The target is LpqV protein from Mycobacteriaceae, and the sequence used here may be one domain of it: MTTAVGAPAESTEDDYFQACMAARTWMEQRGDDLRVQIEPYLAMVQSTQSAGPATFGAPWSELSAGQQSAVIVAVEAAADRMCG
The binder is a nanobody, numbered sequentially along the chain rather than by an antibody scheme, and it starts as: QVQLVESGGGLVQAGGTLKLSCAASGSIPIFIAMAWYRQAPGKQRELVASINRNDEIHYADSVKGRFTISKDNAENTLYLRMNSLKPEDTAVYYCKALDFAGRRVDPYWGQGTQVTVSS

The predicted pose of the binder on its target:
């Protein structure tokens, strides 16, 4: 599931910013309403298991629960353009 | 601890103007971003406007050209000036601030202020 992890969000500020901007960039390429892109984006990063900035340099499955929560928080913030 | 308190809501006729304030108190960090959201009865909460630490601003399409977000860093206050109000703007308006303290991501929410726009 793409939007629910039961742990407090934990990341560095730089990791948050990088994940948020990666999500925002992806969403902006796909349309004007970024909020509709949250679930597709999260499904993609969870399934592809890439080790890029979107998931703190590690595949989704290797993140701690706190890191997974932080990615979700960052992606939701990206849809509202609140990366910083 | 940070507390956000909204004010400035009320009853206004369509076409009118209101200015909302969101005062931050307590141990105030430099917030990453701040935003106004609104929620009408029976509807999902929606973004109205956001302002980032670097002063980048975004507005929802439904309010673009009518609402203006701004902040006063010296007073730790976020503002929303709402012009040309319509009945569909009726909602509880919430302030949100996003802070990054150490290894935690902490959103802060106000309690909300009611805006009612009569036809």
Everything below is computational: the structures are modelled, and each outcome comes from how a structure prediction model rates the interface, not from a binding assay.

## Trial 1: A33L/F100W

A33L/F100W is predicted to bind far more weakly than the parent sequence, which at this point is the starting design. In the parent, binder A33 (CDR1) packs against target M82, while binder F100 (CDR3) sits against target S11, T12, E13 and Y16. With both substitutions in place, neither new side chain is positioned reliably. Both are larger than the ones they replace, so crowding is a plausible cause, but this pair can't say which position suffers. The parent sequence stays as it is.

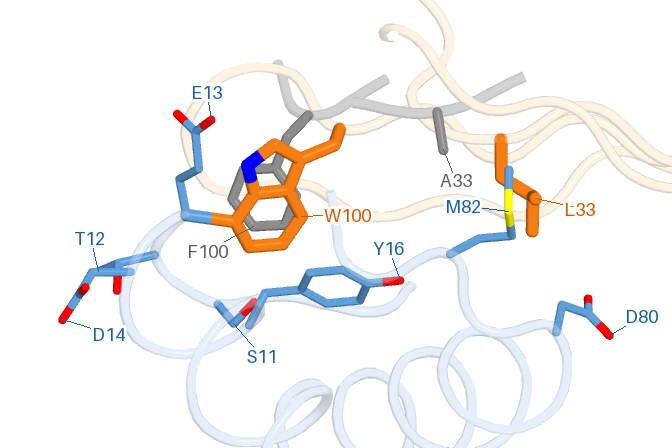
Close-up of A33L/F100W, with the old side chains in gray, the new ones in orange and target residues including S11, T12, E13, Y16 and M82 in blue. In every panel, a dashed line is a polar contact in that particular model; some don't hold up in repeat predictions, and the text doesn't count them.

## Trial 2: N52D/R53S

Predicted binding is sharply reduced for N52D/R53S. Both positions are in CDR2. In the parent, the side chain of binder N52 hydrogen-bonds to the backbone of target R81 and packs on M82 and G84, and binder R53 forms a salt bridge with target E13. The candidate loses any dependable placement of D52 or S53. Serine has no charge to offer E13, which probably hurts, though the aspartate next door may matter just as much. The parent is kept.

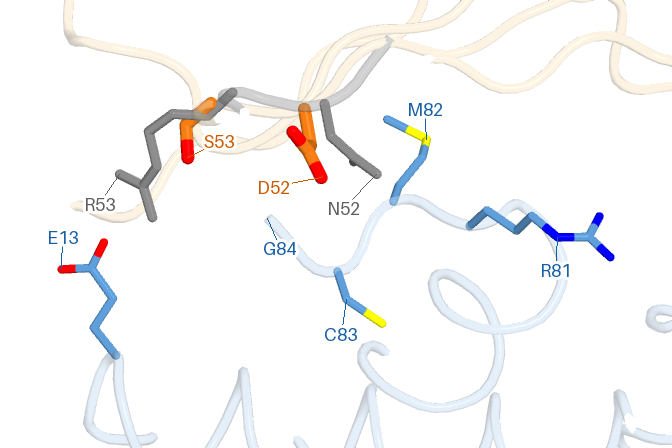
Close-up of N52D/R53S with target residues E13, R81, M82, C83 and G84.

## Trial 3: G102L

G102L comes out behind in the prediction, by a plain margin. Binder G102 is in CDR3 and only just reaches target S11; the leucine makes no lasting contact with the target at all. So little contact is at stake that the interface itself doesn't explain the drop. One possibility is that the loop benefits from glycine's flexibility, which leucine lacks. The parent sequence doesn't change.

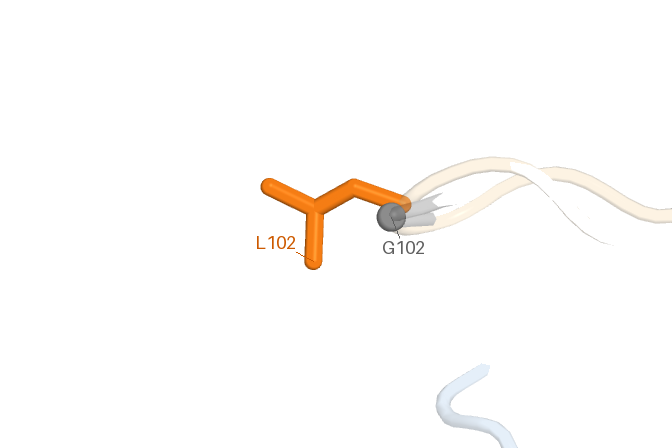
Close-up of G102L, where no target residue is close enough to be drawn.

## Trial 4: H58Q/R103L

This candidate is expected to be a much weaker binder than the parent. Binder H58 (CDR2) hydrogen-bonds to target R81 and packs on it, while binder R103 (CDR3) pairs backbone to backbone with target S11. Neither Q58 nor L103 has a trustworthy position in the new model. Glutamine can still hydrogen-bond but has no aromatic ring to lay against R81, which may be part of the loss. The two effects can't be separated here, and the parent remains in place.

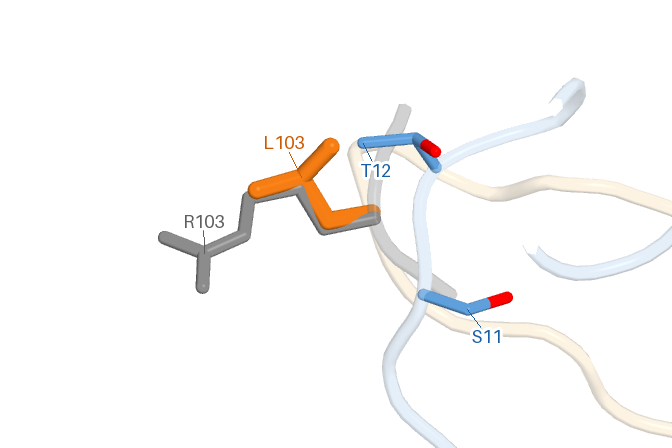
Close-up of R103L with target residues S11 and T12.

## Trial 5: N54K

N54K is computed to be unfavorable, again by a plain margin. Binder N54, in CDR2, makes only a marginal contact with target G84, and K54 can't be placed with confidence. Lysine is longer and carries a positive charge, so it may simply be a poorer fit in this spot, but such a faint starting contact doesn't account for the result by itself. The parent carries on unchanged.

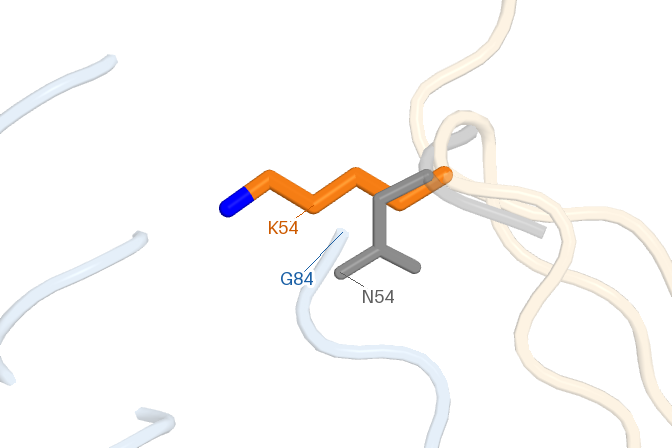
Close-up of N54K with target residue G84.

## Trial 6: R103G

R103G comes out ahead in the prediction, by a plain margin, and becomes the new parent sequence. Binder position 103 touches target S11 through its backbone, and that backbone-to-backbone hydrogen bond is present both before and after. The arginine side chain was therefore not needed for the contact, and removing its bulk and charge may ease the loop's fit. The listed contacts are the same in both models, so they don't show where the gain comes from.

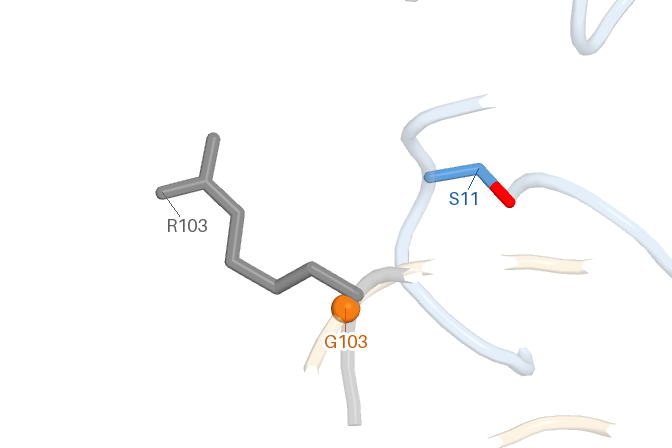
Close-up of R103G with target residue S11.

## Trial 7: A33M/G103D

Against the new parent, A33M/G103D is predicted to bind far more weakly. Binder A33 packs on target M82, and binder G103 holds its backbone hydrogen bond to target S11. Neither M33 nor D103 settles into a reliable position. Aspartate brings a negative charge to a stretch of target that also contains E10 and E13, which could be repulsive, but methionine is also much larger than alanine, and the pair leaves the blame open. G103 and A33 both stay.

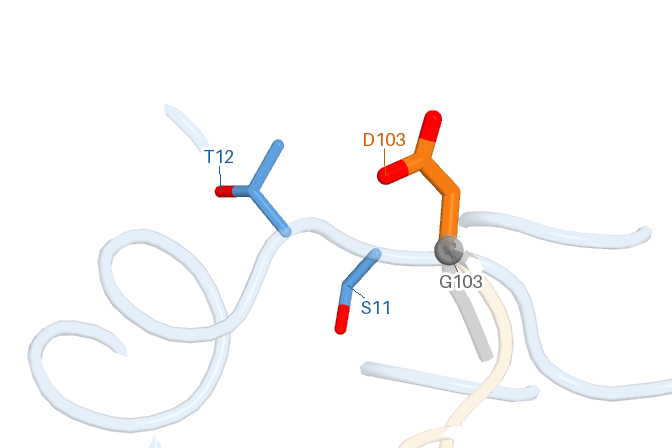
Close-up of G103D with target residues S11 and T12.

## Trial 8: D106F/P107L

The model expects D106F/P107L to be a stronger binder, by a plain margin, and this candidate is the next parent. Neither binder D106 nor P107, both late in CDR3, had a stable contact with the target. Now L107 packs on target V73, taking over from binder V105, which lets go of that residue. F106 still touches nothing steadily. A greasy leucine against a greasy valine is sensible chemistry, but the substitutions came together, so F106 may contribute in some way the contacts don't show.

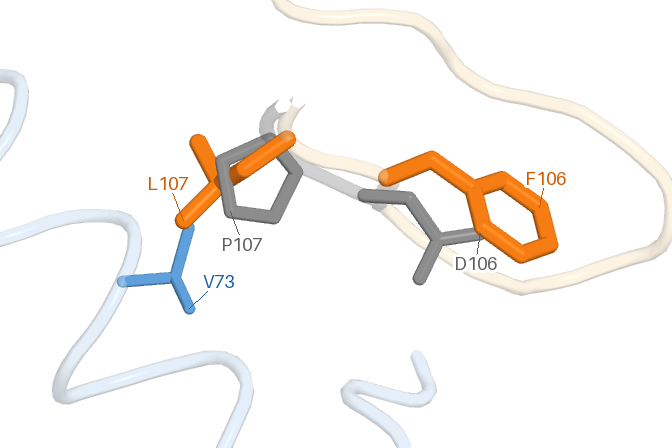
Close-up of D106F/P107L with target residue V73.

## Trial 9: I32Q

Predicted binding falls a long way with I32Q. In the parent, binder I32 (CDR1) packs on target Y16; Q32 leans on target E13 instead. The damage spreads, because binder N52 loses its side-chain hydrogen bonds to the backbone of target R81 and G84, along with its packing on M82. Binder V105 picks up target A9, which evidently doesn't compensate. Trading a hydrophobic side chain for a polar one beside an aromatic ring is the likely problem. I32 is retained.

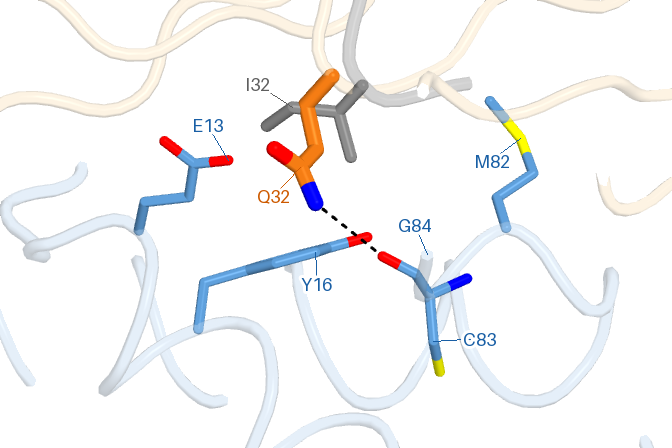
Close-up of I32Q with target residues E13, Y16, M82, C83 and G84.

## Trial 10: I32L

I32L is predicted to bind more weakly, a plain loss rather than a large one. L32 still packs on target Y16 and adds target E13, so the direct contacts look no poorer. Elsewhere, binder L107 loses its packing on target V73. Leucine is as hydrophobic as isoleucine but branches differently, so shape may be what counts here. The parent keeps its isoleucine.

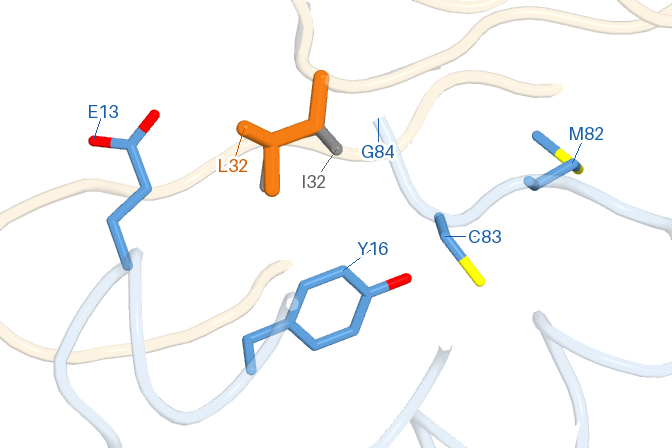
Close-up of I32L with target residues E13, Y16, M82, C83 and G84.

## Trial 11: A33L

On its own, A33L is computed to be strongly unfavorable. L33 does pack on target M82, just as A33 did, but the whole binder shifts on the target. Binder S50 gives up its hydrogen bond to the backbone of target D80, and binder N52 loses its bond to the backbone of R81 and its packing on M82. New packing appears from binder L47 and S50 onto M82 and from V105 onto A9. The extra bulk probably forces the shift. The parent still has A33.

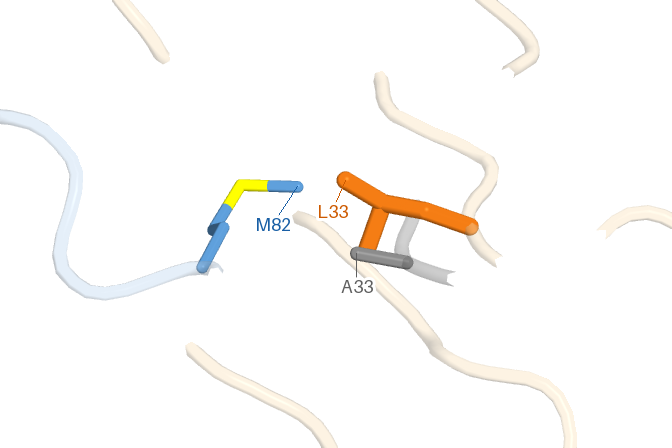
Close-up of A33L with target residue M82.

## Trial 12: I32N/N52R

This one lands far behind the parent in the prediction. Binder I32 packs on target Y16, and the side chain of binder N52 now hydrogen-bonds to the backbone of both R81 and G84 while packing on M82 and G84. Neither N32 nor R52 is placed dependably. Arginine at 52 would put a positive charge near target R81, a likely source of repulsion, though the polar N32 could be equally costly. No change is carried forward.

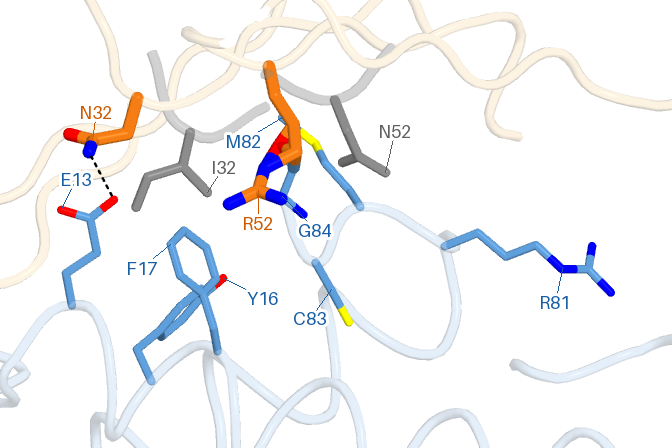
Close-up of I32N/N52R with target residues including E13, Y16, R81, M82 and G84.

## Trial 13: N52L

N52L is expected to be a much weaker binder. This is an informative single substitution: L52 still packs on target M82 and G84, exactly as N52 did, but the hydrogen bonds to the backbone of R81 and G84 are gone. Leucine's side chain can't form them, and that loss is the most direct explanation for the drop. N52 stays in the parent.

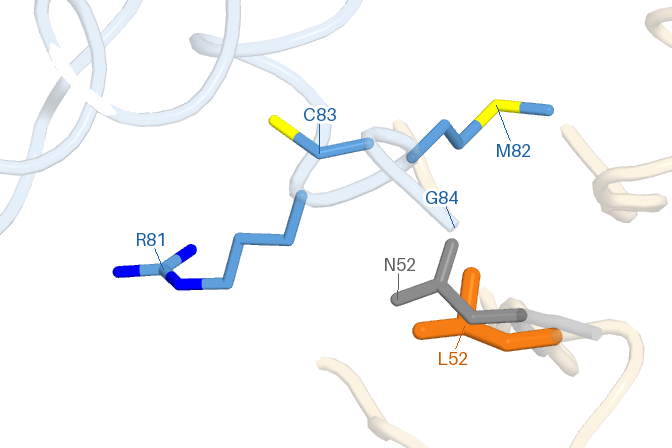
Close-up of N52L with target residues R81, M82, C83 and G84.

## Trial 14: N52Y/R104I

Predicted binding is again greatly reduced, this time for N52Y/R104I. Besides the N52 contacts described above, the parent has binder R104 (CDR3) packing on target P8. Both Y52 and I104 lack a reliable position. Tyrosine is far bulkier than asparagine and may not fit in its place, but what R104I does alone is unknown. The parent goes forward as before.

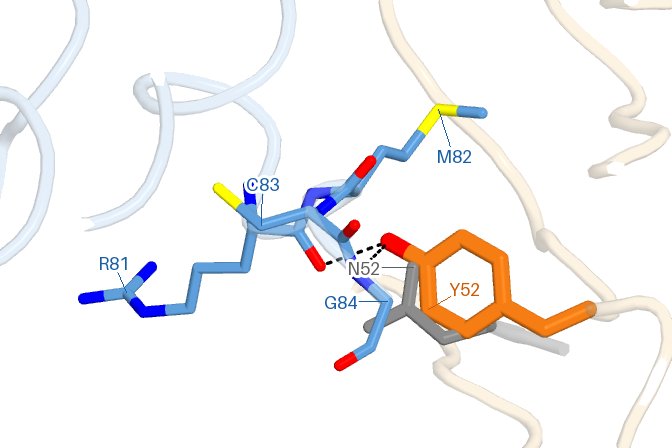
Close-up of N52Y with target residues R81, M82, C83 and G84.

## Trial 15: H58Y/F100Y

H58Y/F100Y is predicted to bind far more weakly, despite some attractive new contacts. Y100 keeps F100's packing on target T12 and E13 and adds a side-chain hydrogen bond to the backbone of S11, and binder K96 gains a salt bridge with target D80. On the other side, Y58 packs on target R81 without H58's hydrogen bond, and binder L107 comes off V73. Burying tyrosine's polar hydroxyl may carry a cost, but the contacts don't really explain so large a drop. Both original residues remain.

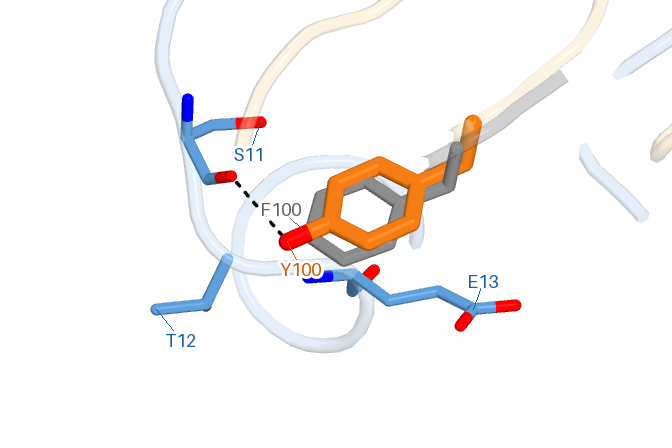
Close-up of F100Y with target residues S11, T12 and E13.

## Trial 16: L98I

L98I is computed to be favorable, by a plain margin, and replaces the parent. Binder position 98, in CDR3, packs on target M82 with either residue. Both side chains are hydrophobic and equal in size, so the difference may lie in how isoleucine's branching fills the space; the contacts themselves don't reveal it.

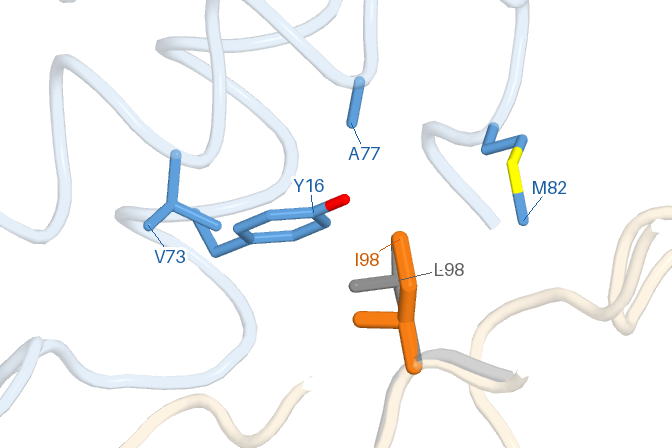
Close-up of L98I with target residues Y16, V73, A77 and M82.

## Trial 17: M34V/N54L

M34V/N54L falls far behind the parent in the prediction. Binder M34 (CDR1) grazes target M82, and so does V34. Binder N54's slight contact with target G84 disappears with L54. The larger change is at unedited N52, whose side chain loses its hydrogen bonds to the backbone of R81 and G84 and packs on C83 rather than G84. Binder R53 gains packing on G84. Putting a hydrophobic leucine at 54 may disturb its neighbor N52, but M34V can't be ruled out.

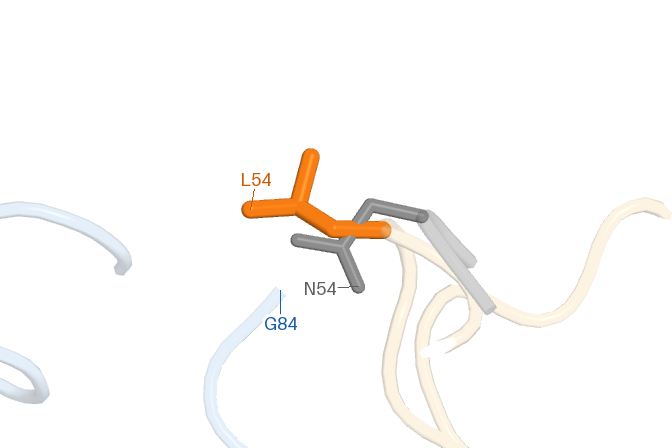
Close-up of N54L with target residue G84.

## Where it ends up

The overall best is the parent from L98I, which combines L98I, R103G, D106F and P107L and is predicted to bind much more tightly than the starting design: QVQLVESGGGLVQAGGTLKLSCAASGSIPIFIAMAWYRQAPGKQRELVASINRNDEIHYADSVKGRFTISKDNAENTLYLRMNSLKPEDTAVYYCKAIDFAGGRVFLYWGQGTQVTVSS

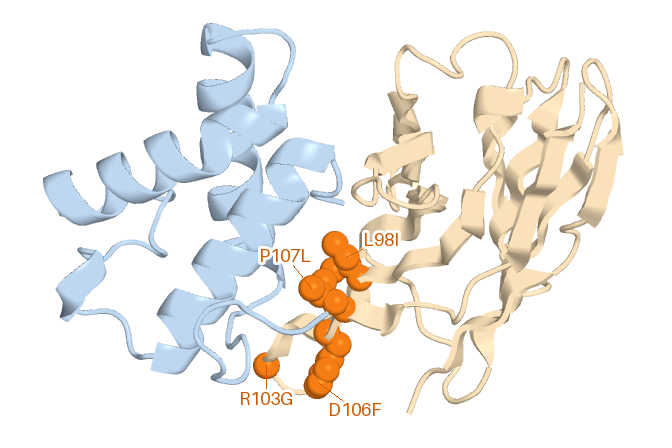
The whole final complex, with the target in pale blue, the binder in pale orange and the side chains that differ from the start as orange spheres.

## What this target wants from a binder

The predictions favor a hydrophobic center with polar and charged contacts around it. At binder position 32, isoleucine against target Y16 does better than leucine, and much better than glutamine. Position 33 should stay small: leucine alone is costly, and methionine fared badly in a pair. Position 98 favors isoleucine against M82, and leucine at 107 looks useful against V73, though it was only tested alongside D106F.

Position 52 needs a side chain that can hydrogen-bond to the backbone of R81 and G84. Asparagine does this, and leucine shows that packing alone isn't enough. Nearby, R53 facing E13 and E56 facing R24 are sensible charge pairs to keep, though R53 was changed only in a pair and E56 never was.

In CDR3, keep glycine at 102, and prefer glycine to arginine at 103, where the backbone makes the contact with S11. Avoid lysine at 54. Changes at 58, 100 and 104 were only seen in losing pairs, so leaving H58, F100 and R104 alone is the cautious choice, not a proven rule.